The starting design is a nanobody that sits against a helix and the adjoining loop of its target, the UPF0102 protein MEALZ_3614 from Gammaproteobacteria.

Starting nanobody: DVQLVESGGGLVQAGGSLRLSCAASGFTFSEDAMYWGRQAPGKGREWVSGISNDGSTTYYASSVKGRFTISRDNAKNTLYLQMNNLKPEDTALYYCATYLVDPSNPNILVAYWGQGTQVTVSS

Target: MLNPFKAKHLVSGESAEEKAHRFLIEQGLQPVARNFRCRLGELDLIMKDGEALVIIEVRYRKSDRFGSALESVTPRKQSRIIAATRFYLSRHPSPCPIRFDVVAVSGNANIDWIKNAFLT

Predicted complex (target, then binder):
């Protein structure tokens, strides 16, 4: 079990993660878990989109430069997300397709949602 | 090499029972959740049941709940499905599955499936 006091590492005000979460709920996704952490990595948002379990990495960018969200998810970051997902699934059997998305939140609150970000 | 080998299928009359086994190798069985799925002739695959790495959490599709029991023996690297009160609509190819990190690419999570074992339930 991860240290429960570390679950409060979101900054004051409405964080990029809070904005992404609200946006995705408005798009029809159902919340499952947030800020899942293990020794191998961390998962920002875990949600359901119809039959799929969706692991969402949330990125903040200072400008609304298009495309920078994908550039910020490096191979090392992807491998940590994959490892954390395997660990999550080991404890929470989820017999459904698994999808990995990226949501970028700009300083002006624009949201860029990239579905299937790791394999496309 | 990851291998999942199912056994225990066969022909059984409605109301009968079967116990399926899935022998696993090529990964650390005790670290991962395991699943049973099935595919009836001319139909898509459906999930039947799932079990957490330590066996403490289980999932069942509504069509089998109360009749099927998933279990695992981590010392033997074996997954089981006890199927009771079988019905003709349970006729399908039954397969086990898991999600693993691709051994050659840590950036890929792969669903692995066995070849399956046929279960046929006659009325």
């Amino acid at each position: 079990m991860l240290n429960p006091f570390k679950a409060k590492h979101l900054v004051s005000g409405e964080s990029a993660e809070e904005k992404a979460h609200r946006f995705l709920i408005e798009q029809g996704l159902q919340p499952v878990a947030r800020n899942f952490r293990c020794r191998l990595g961390e998962l920002d948002l875990i949600m359901k989109d119809g039959e799929a379990l969706v692991i969402i990495e949330v990125r903040y960018r200072k400008s609304d430069r298009f495309g920078s969200a994908l550039e910020s998810v490096t191979p090392r970051k992807q491998s940590r997300i994959i490892a954390a997902t395997r660990f999550y699934l080991s404890r929470h059997p989820s017999p459904c397709p698994i999808r990995f998305d990226v949501v970028a939140v700009s300083g002006n609150a624009n949201i860029d949602w990239i579905k299937n970000a790791f394999l496309t | 090499d990851v291998q999942l080998v199912e056994s225990g299928g066969g022909l059984v009359q409605a109301g009968g029972s079967l116990r399926l086994s899935c022998a696993a190798s090529g990964f650390t069985f005790s670290e991962d959740a395991m699943y049973w799925g099935r595919q009836a002739p001319g139909k898509g695959r459906e999930w039947v049941s799932g079990i957490s790495n330590d066996g403490s959490t289980t999932y069942y599709a509504s069509s089998v709940k109360g009749r099927f029991t998933i279990s695992r023996d981590n010392a033997k690297n074996t997954l089981y499905l006890q199927m009771n009160n079988l019905k003709p609509e349970d006729t399908a190819l039954y397969y086990c599955a898991t999600y693993l990190v691709d051994p050659s690419n840590p950036n890929i999570l792969v669903a692995y499936w066995g070849q399956g074992t046929q279960v046929t339930v006659s009325s």

All structures and outcomes here are computed, and none has been measured at the bench. Residues are numbered sequentially along each chain, not by an antibody scheme.

In CDR1, Glu31 and Asp32 form salt bridges with target Arg86, while CDR2 meets the end of the helix at target Ser90 and Arg91. The binder's Tyr35, Trp47, Thr57 and Tyr59 gather around the target loop from Pro93 to Pro95. CDR3 lies along the helix, touching target Ser79, Ile82, Arg86 and Leu89.

S52T, in CDR2, is predicted to diminish binding. Serine rests against target Arg91, and threonine keeps that contact while also reaching Pro93. Binder Leu109 picks up target Arg86, but binder Thr57 and Val101 lose target Pro93 and Ile82, respectively. The added methyl group may nudge its neighbors out of place.

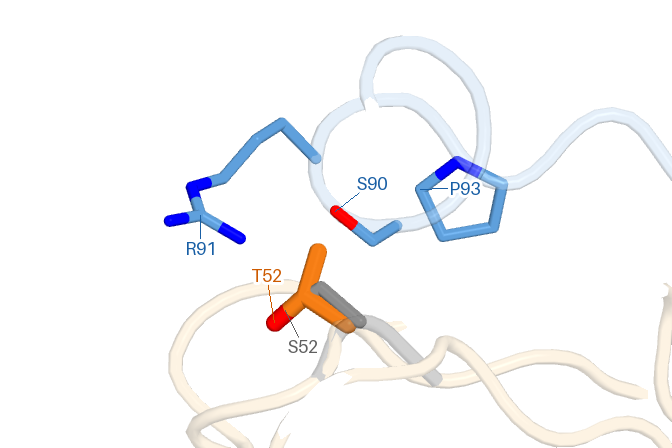
S52T is shown with the old side chain in gray, the new one in orange, and target Ser90, Arg91 and Pro93 in blue. Throughout, dashed lines are the polar contacts of just the one model drawn; a bond that most other predictions lack is treated as absent in the text.

Y35S, in CDR1, is computed to be highly unfavorable. The tyrosine lies across target Pro93, Ser94 and Pro95 and hydrogen-bonds to the Ser94 backbone. The mutant cannot be placed reliably on the target. Aromatic rings pack well against prolines, and serine is probably too short to replace either the ring or its hydroxyl.

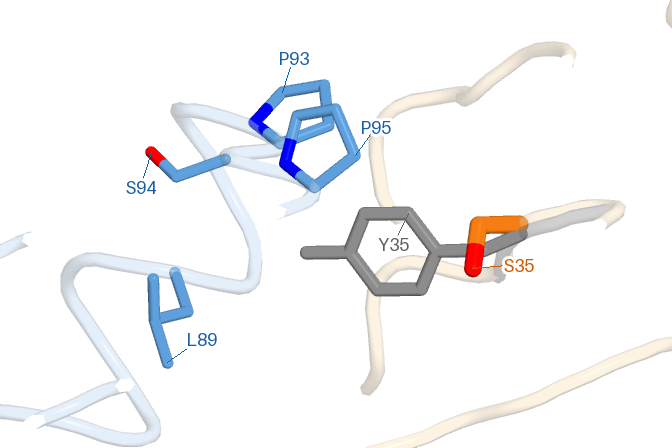
Y35S is overlaid on the starting pose beside target Leu89, Pro93, Ser94 and Pro95.

A33L is predicted to diminish binding sharply. This CDR1 alanine nestles against target Ser90 and Pro93, and with leucine no dependable binding mode emerges. The space where helix turns into loop likely fits little more than a methyl group.

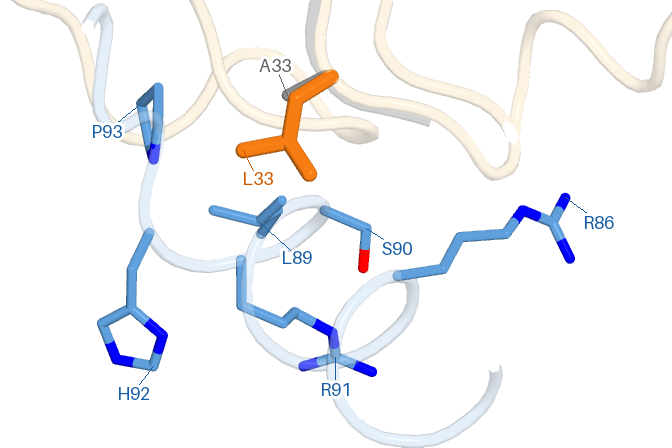
A33L is laid onto the starting pose, with target Arg86 and Leu89 through Pro93.

N53D leaves predicted binding about the same. The CDR2 residue keeps its packing and main-chain hydrogen bond with target Ser90, and aspartate adds packing and a salt bridge with Arg91. However, binder Glu31 loses its salt bridge to target Arg86, and binder Val101 leaves target Ile82 and Arg86, which may cancel the gain. The starting design remains the current lead.

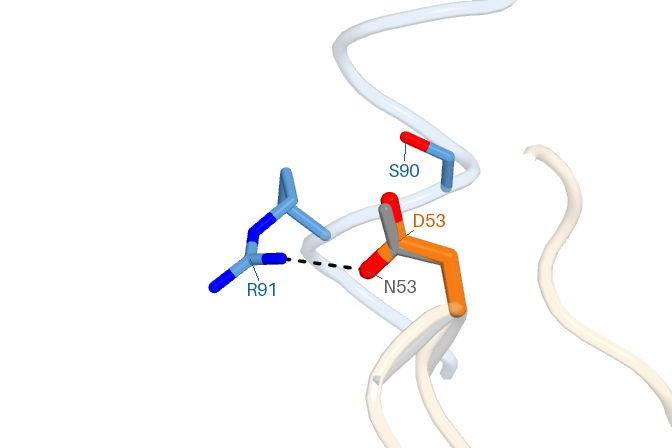
N53D appears next to target Ser90 and Arg91.

For Y99E, in CDR3, the computed effect is strongly unfavorable. Tyrosine covers target Leu89 and Ile98 and hydrogen-bonds to the Cys96 backbone. Glutamate yields no convincing complex, plausibly because it removes the ring and brings a charge to a hydrophobic patch.

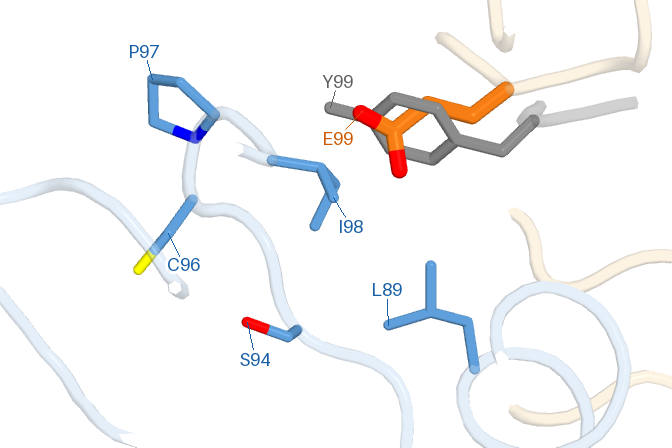
Y99E is drawn with target Leu89, Ser94, Cys96, Pro97 and Ile98.

N53W is predicted to boost binding. Tryptophan preserves the contacts with target Ser90 and also leans on Arg91. Binder Ser52 gains target Pro93, while binder Glu31 gives up its salt bridge. Aspartate also reaches Arg91 without a net benefit, so the advantage may come from laying a broad aromatic surface against the arginine. This mutant becomes the current lead.

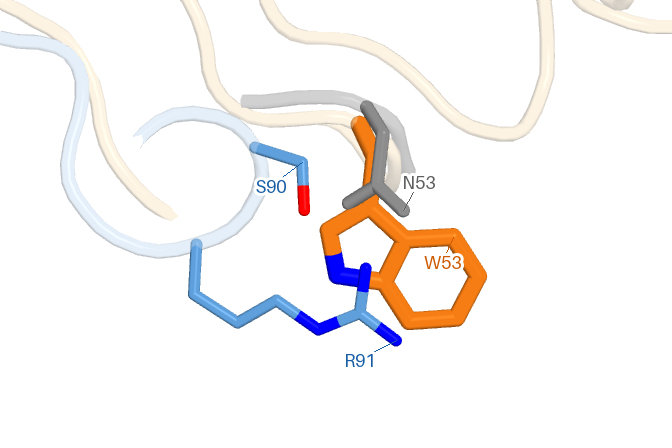
N53W is seen alongside target Ser90 and Arg91.

Adding I51F to that lead is computed to be very unfavorable. Ile51, in CDR2, only grazes target Pro93, yet the mutant has no trustworthy placement. The interface contacts do not explain this, though the larger ring might disturb the nanobody's own packing.

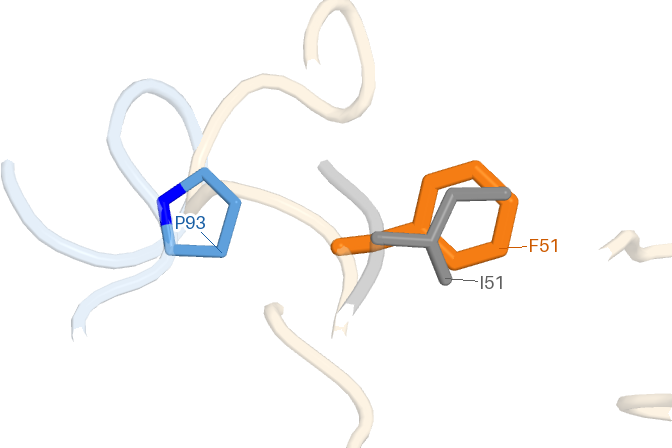
I51F is superimposed on the lead's pose near target Pro93.

L109W, in CDR3, greatly diminishes predicted binding. In the current lead, leucine fits among target Ile82, Arg86 and Phe100. With tryptophan, no well-defined complex forms, suggesting that this recess is too small for an indole ring.

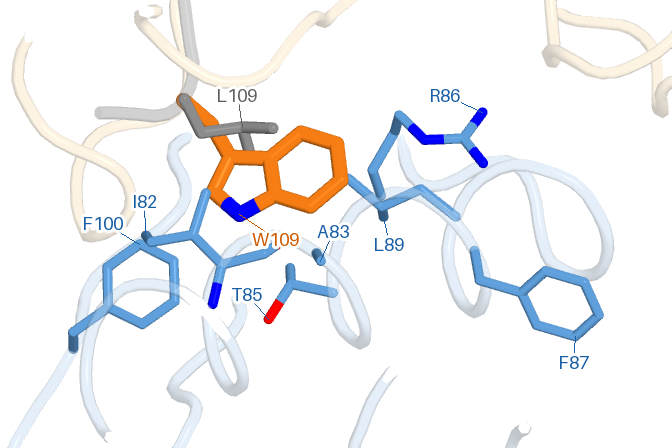
L109W is set onto the lead's pose among target residues including Ile82, Thr85, Arg86 and Phe100.

E31N is computed to be roughly neutral. The binder's glutamate has already lost its salt bridge in the current lead, and both it and asparagine merely brush target Arg86, Ser90 and Arg91. Framework Trp47 gains a hydrogen bond to the backbone of target Pro95, to no evident benefit. The substitution is not kept.

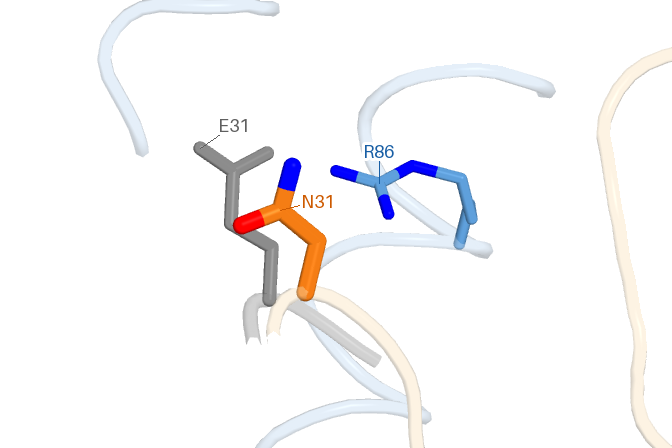
E31N is pictured with target Arg86.

Predicted binding hardly changes with N107H. This CDR3 asparagine packs and hydrogen-bonds with target Gln78 and Ser79, whereas histidine hydrogen-bonds to Gln78 and trades Ser79 for Pro75 and Phe118. Binder Tyr59 and Ile108 gain target Ser94 and Leu119, respectively, while binder Ala33 loses target Pro93 and binder Tyr35 loses target Ser94. The exchanges appear to balance, and the lead keeps asparagine.

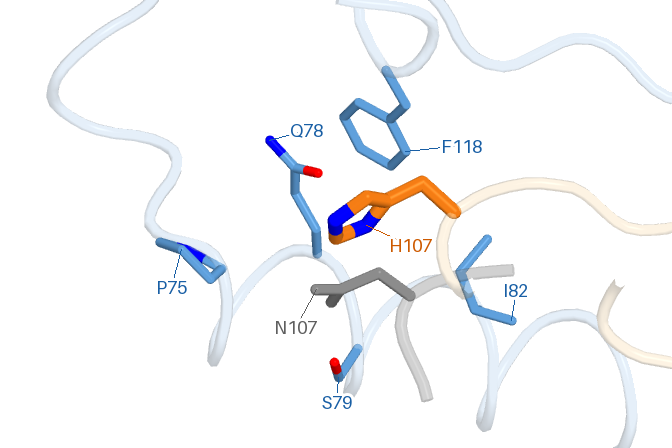
N107H is shown among target Pro75, Gln78, Ser79, Ile82 and Phe118.

E31Y is computed to be unfavorable. Tyrosine only skims target Ser90 and Arg91 and lacks glutamate's faint contact with Arg86. Elsewhere, binder Ile108 parts from target Thr120. These small changes offer no clear explanation, and lost charge alone is an unlikely cause, since asparagine is tolerated.

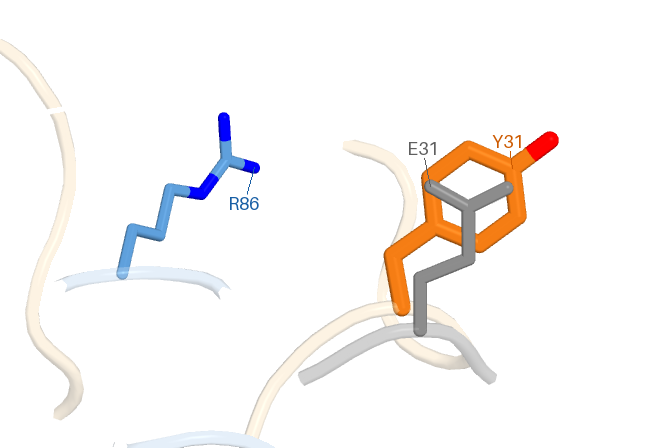
E31Y is displayed with target Arg86.

W53R is predicted to diminish binding. Arginine retains the packing and main-chain hydrogen bond with target Ser90, but replaces the ring's contact on Arg91 with a nearby positive charge. Repulsion and lost packing probably outweigh a new contact between binder Tyr59 and target Pro93.

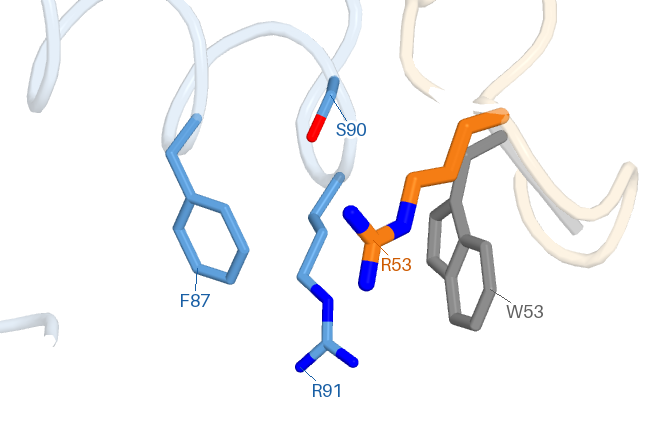
W53R is drawn beside target Phe87, Ser90 and Arg91.

V101P, in CDR3, is computed to be favorable. Valine touches target Ile82 and Arg86, while proline touches only Arg86. Binder Asn107 gains a hydrogen bond to target Gln78, and binder Ile108 and Tyr59 reach target Leu119 and Ser94, respectively. Binder Ala33 loses target Pro93, and binder Tyr35 loses its packing and hydrogen bond with target Ser94. Much the same shifts accompany the neutral N107H, so the benefit may instead come from proline stiffening CDR3 in a suitable shape. The current lead is now N53W/V101P.

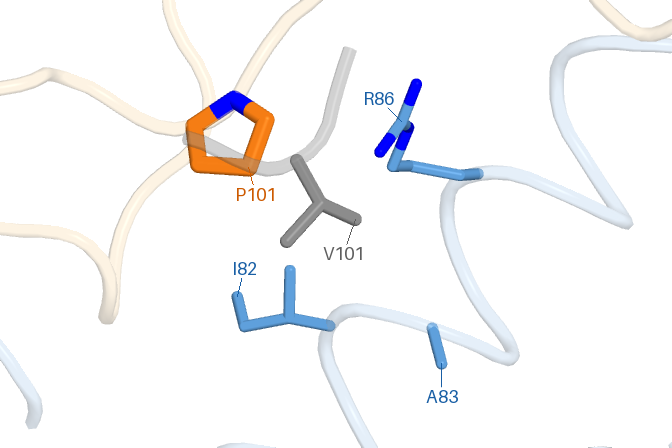
V101P appears with target Ile82, Ala83 and Arg86.

Restoring the original residue with W53N diminishes predicted binding. Asparagine keeps the main-chain bond and adds another hydrogen bond to target Ser90, but no longer rests on Arg91. The aromatic contact thus seems to matter with binder Pro101 present too, and tryptophan stays.

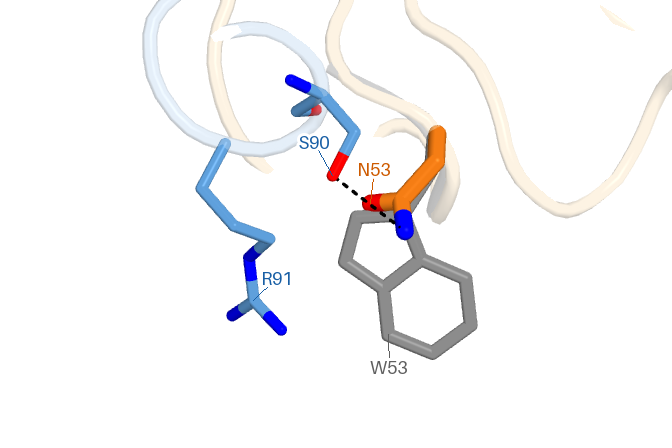
W53N is viewed against target Ser90 and Arg91.

S52F is computed to be severely unfavorable. In the current lead, serine is tucked against target Arg91 and Pro93, and the phenylalanine mutant finds no credible fit. Together with the milder penalty for threonine, this suggests a tight space where added bulk is increasingly costly.

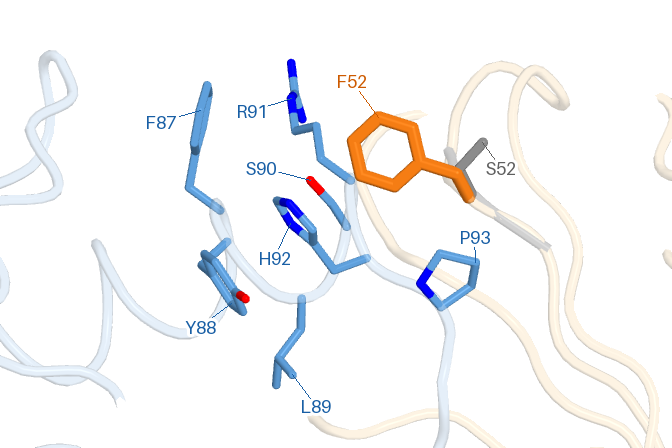
S52F is overlaid on the lead's pose, with target Phe87 through Pro93.

The best design overall is N53W/V101P, which is predicted to bind far better than the starting nanobody and has a confidently modelled interface.

Its sequence: DVQLVESGGGLVQAGGSLRLSCAASGFTFSEDAMYWGRQAPGKGREWVSGISWDGSTTYYASSVKGRFTISRDNAKNTLYLQMNNLKPEDTALYYCATYLPDPSNPNILVAYWGQGTQVTVSS

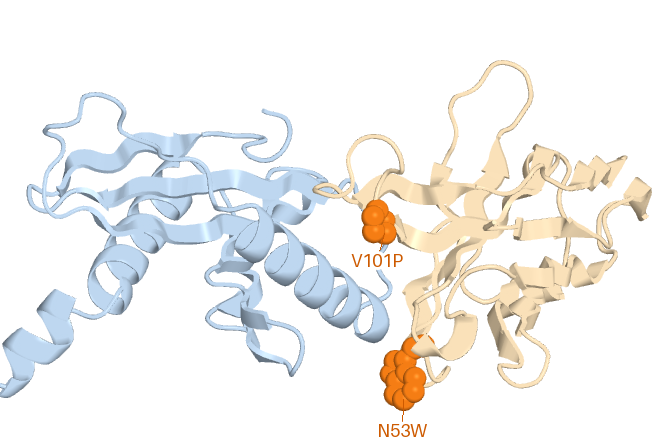
The whole complex shows the target in pale blue and the binder in pale orange, with the N53W/V101P side chains as orange spheres.

For this target, the predictions favor aromatic side chains on the exposed surfaces around the end of the helix. Binder Tyr35 covers target Pro93 and Pro95, supported along that loop by binder Trp47, Thr57 and Tyr59. Binder Tyr99 covers target Leu89 and Ile98 while bonding to the Cys96 backbone. Binder Trp53 lies on target Arg91, with its main chain bonded to Ser90.

Along the helix, they favor proline at binder position 101 and the moderate size of binder Leu109 against target Ile82, Thr85, Arg86 and Phe100. Binder Asp32 retains a salt bridge to target Arg86, although no substitution tests its value. Binder positions 31 and 107 allow some freedom, accepting asparagine and histidine, respectively.

The predictions argue against enlarging the binder's Ala33, Ile51, Ser52 or Leu109, replacing Tyr35 or Tyr99 with a small or charged residue, putting tyrosine at position 31, or placing a positive charge beside target Arg91.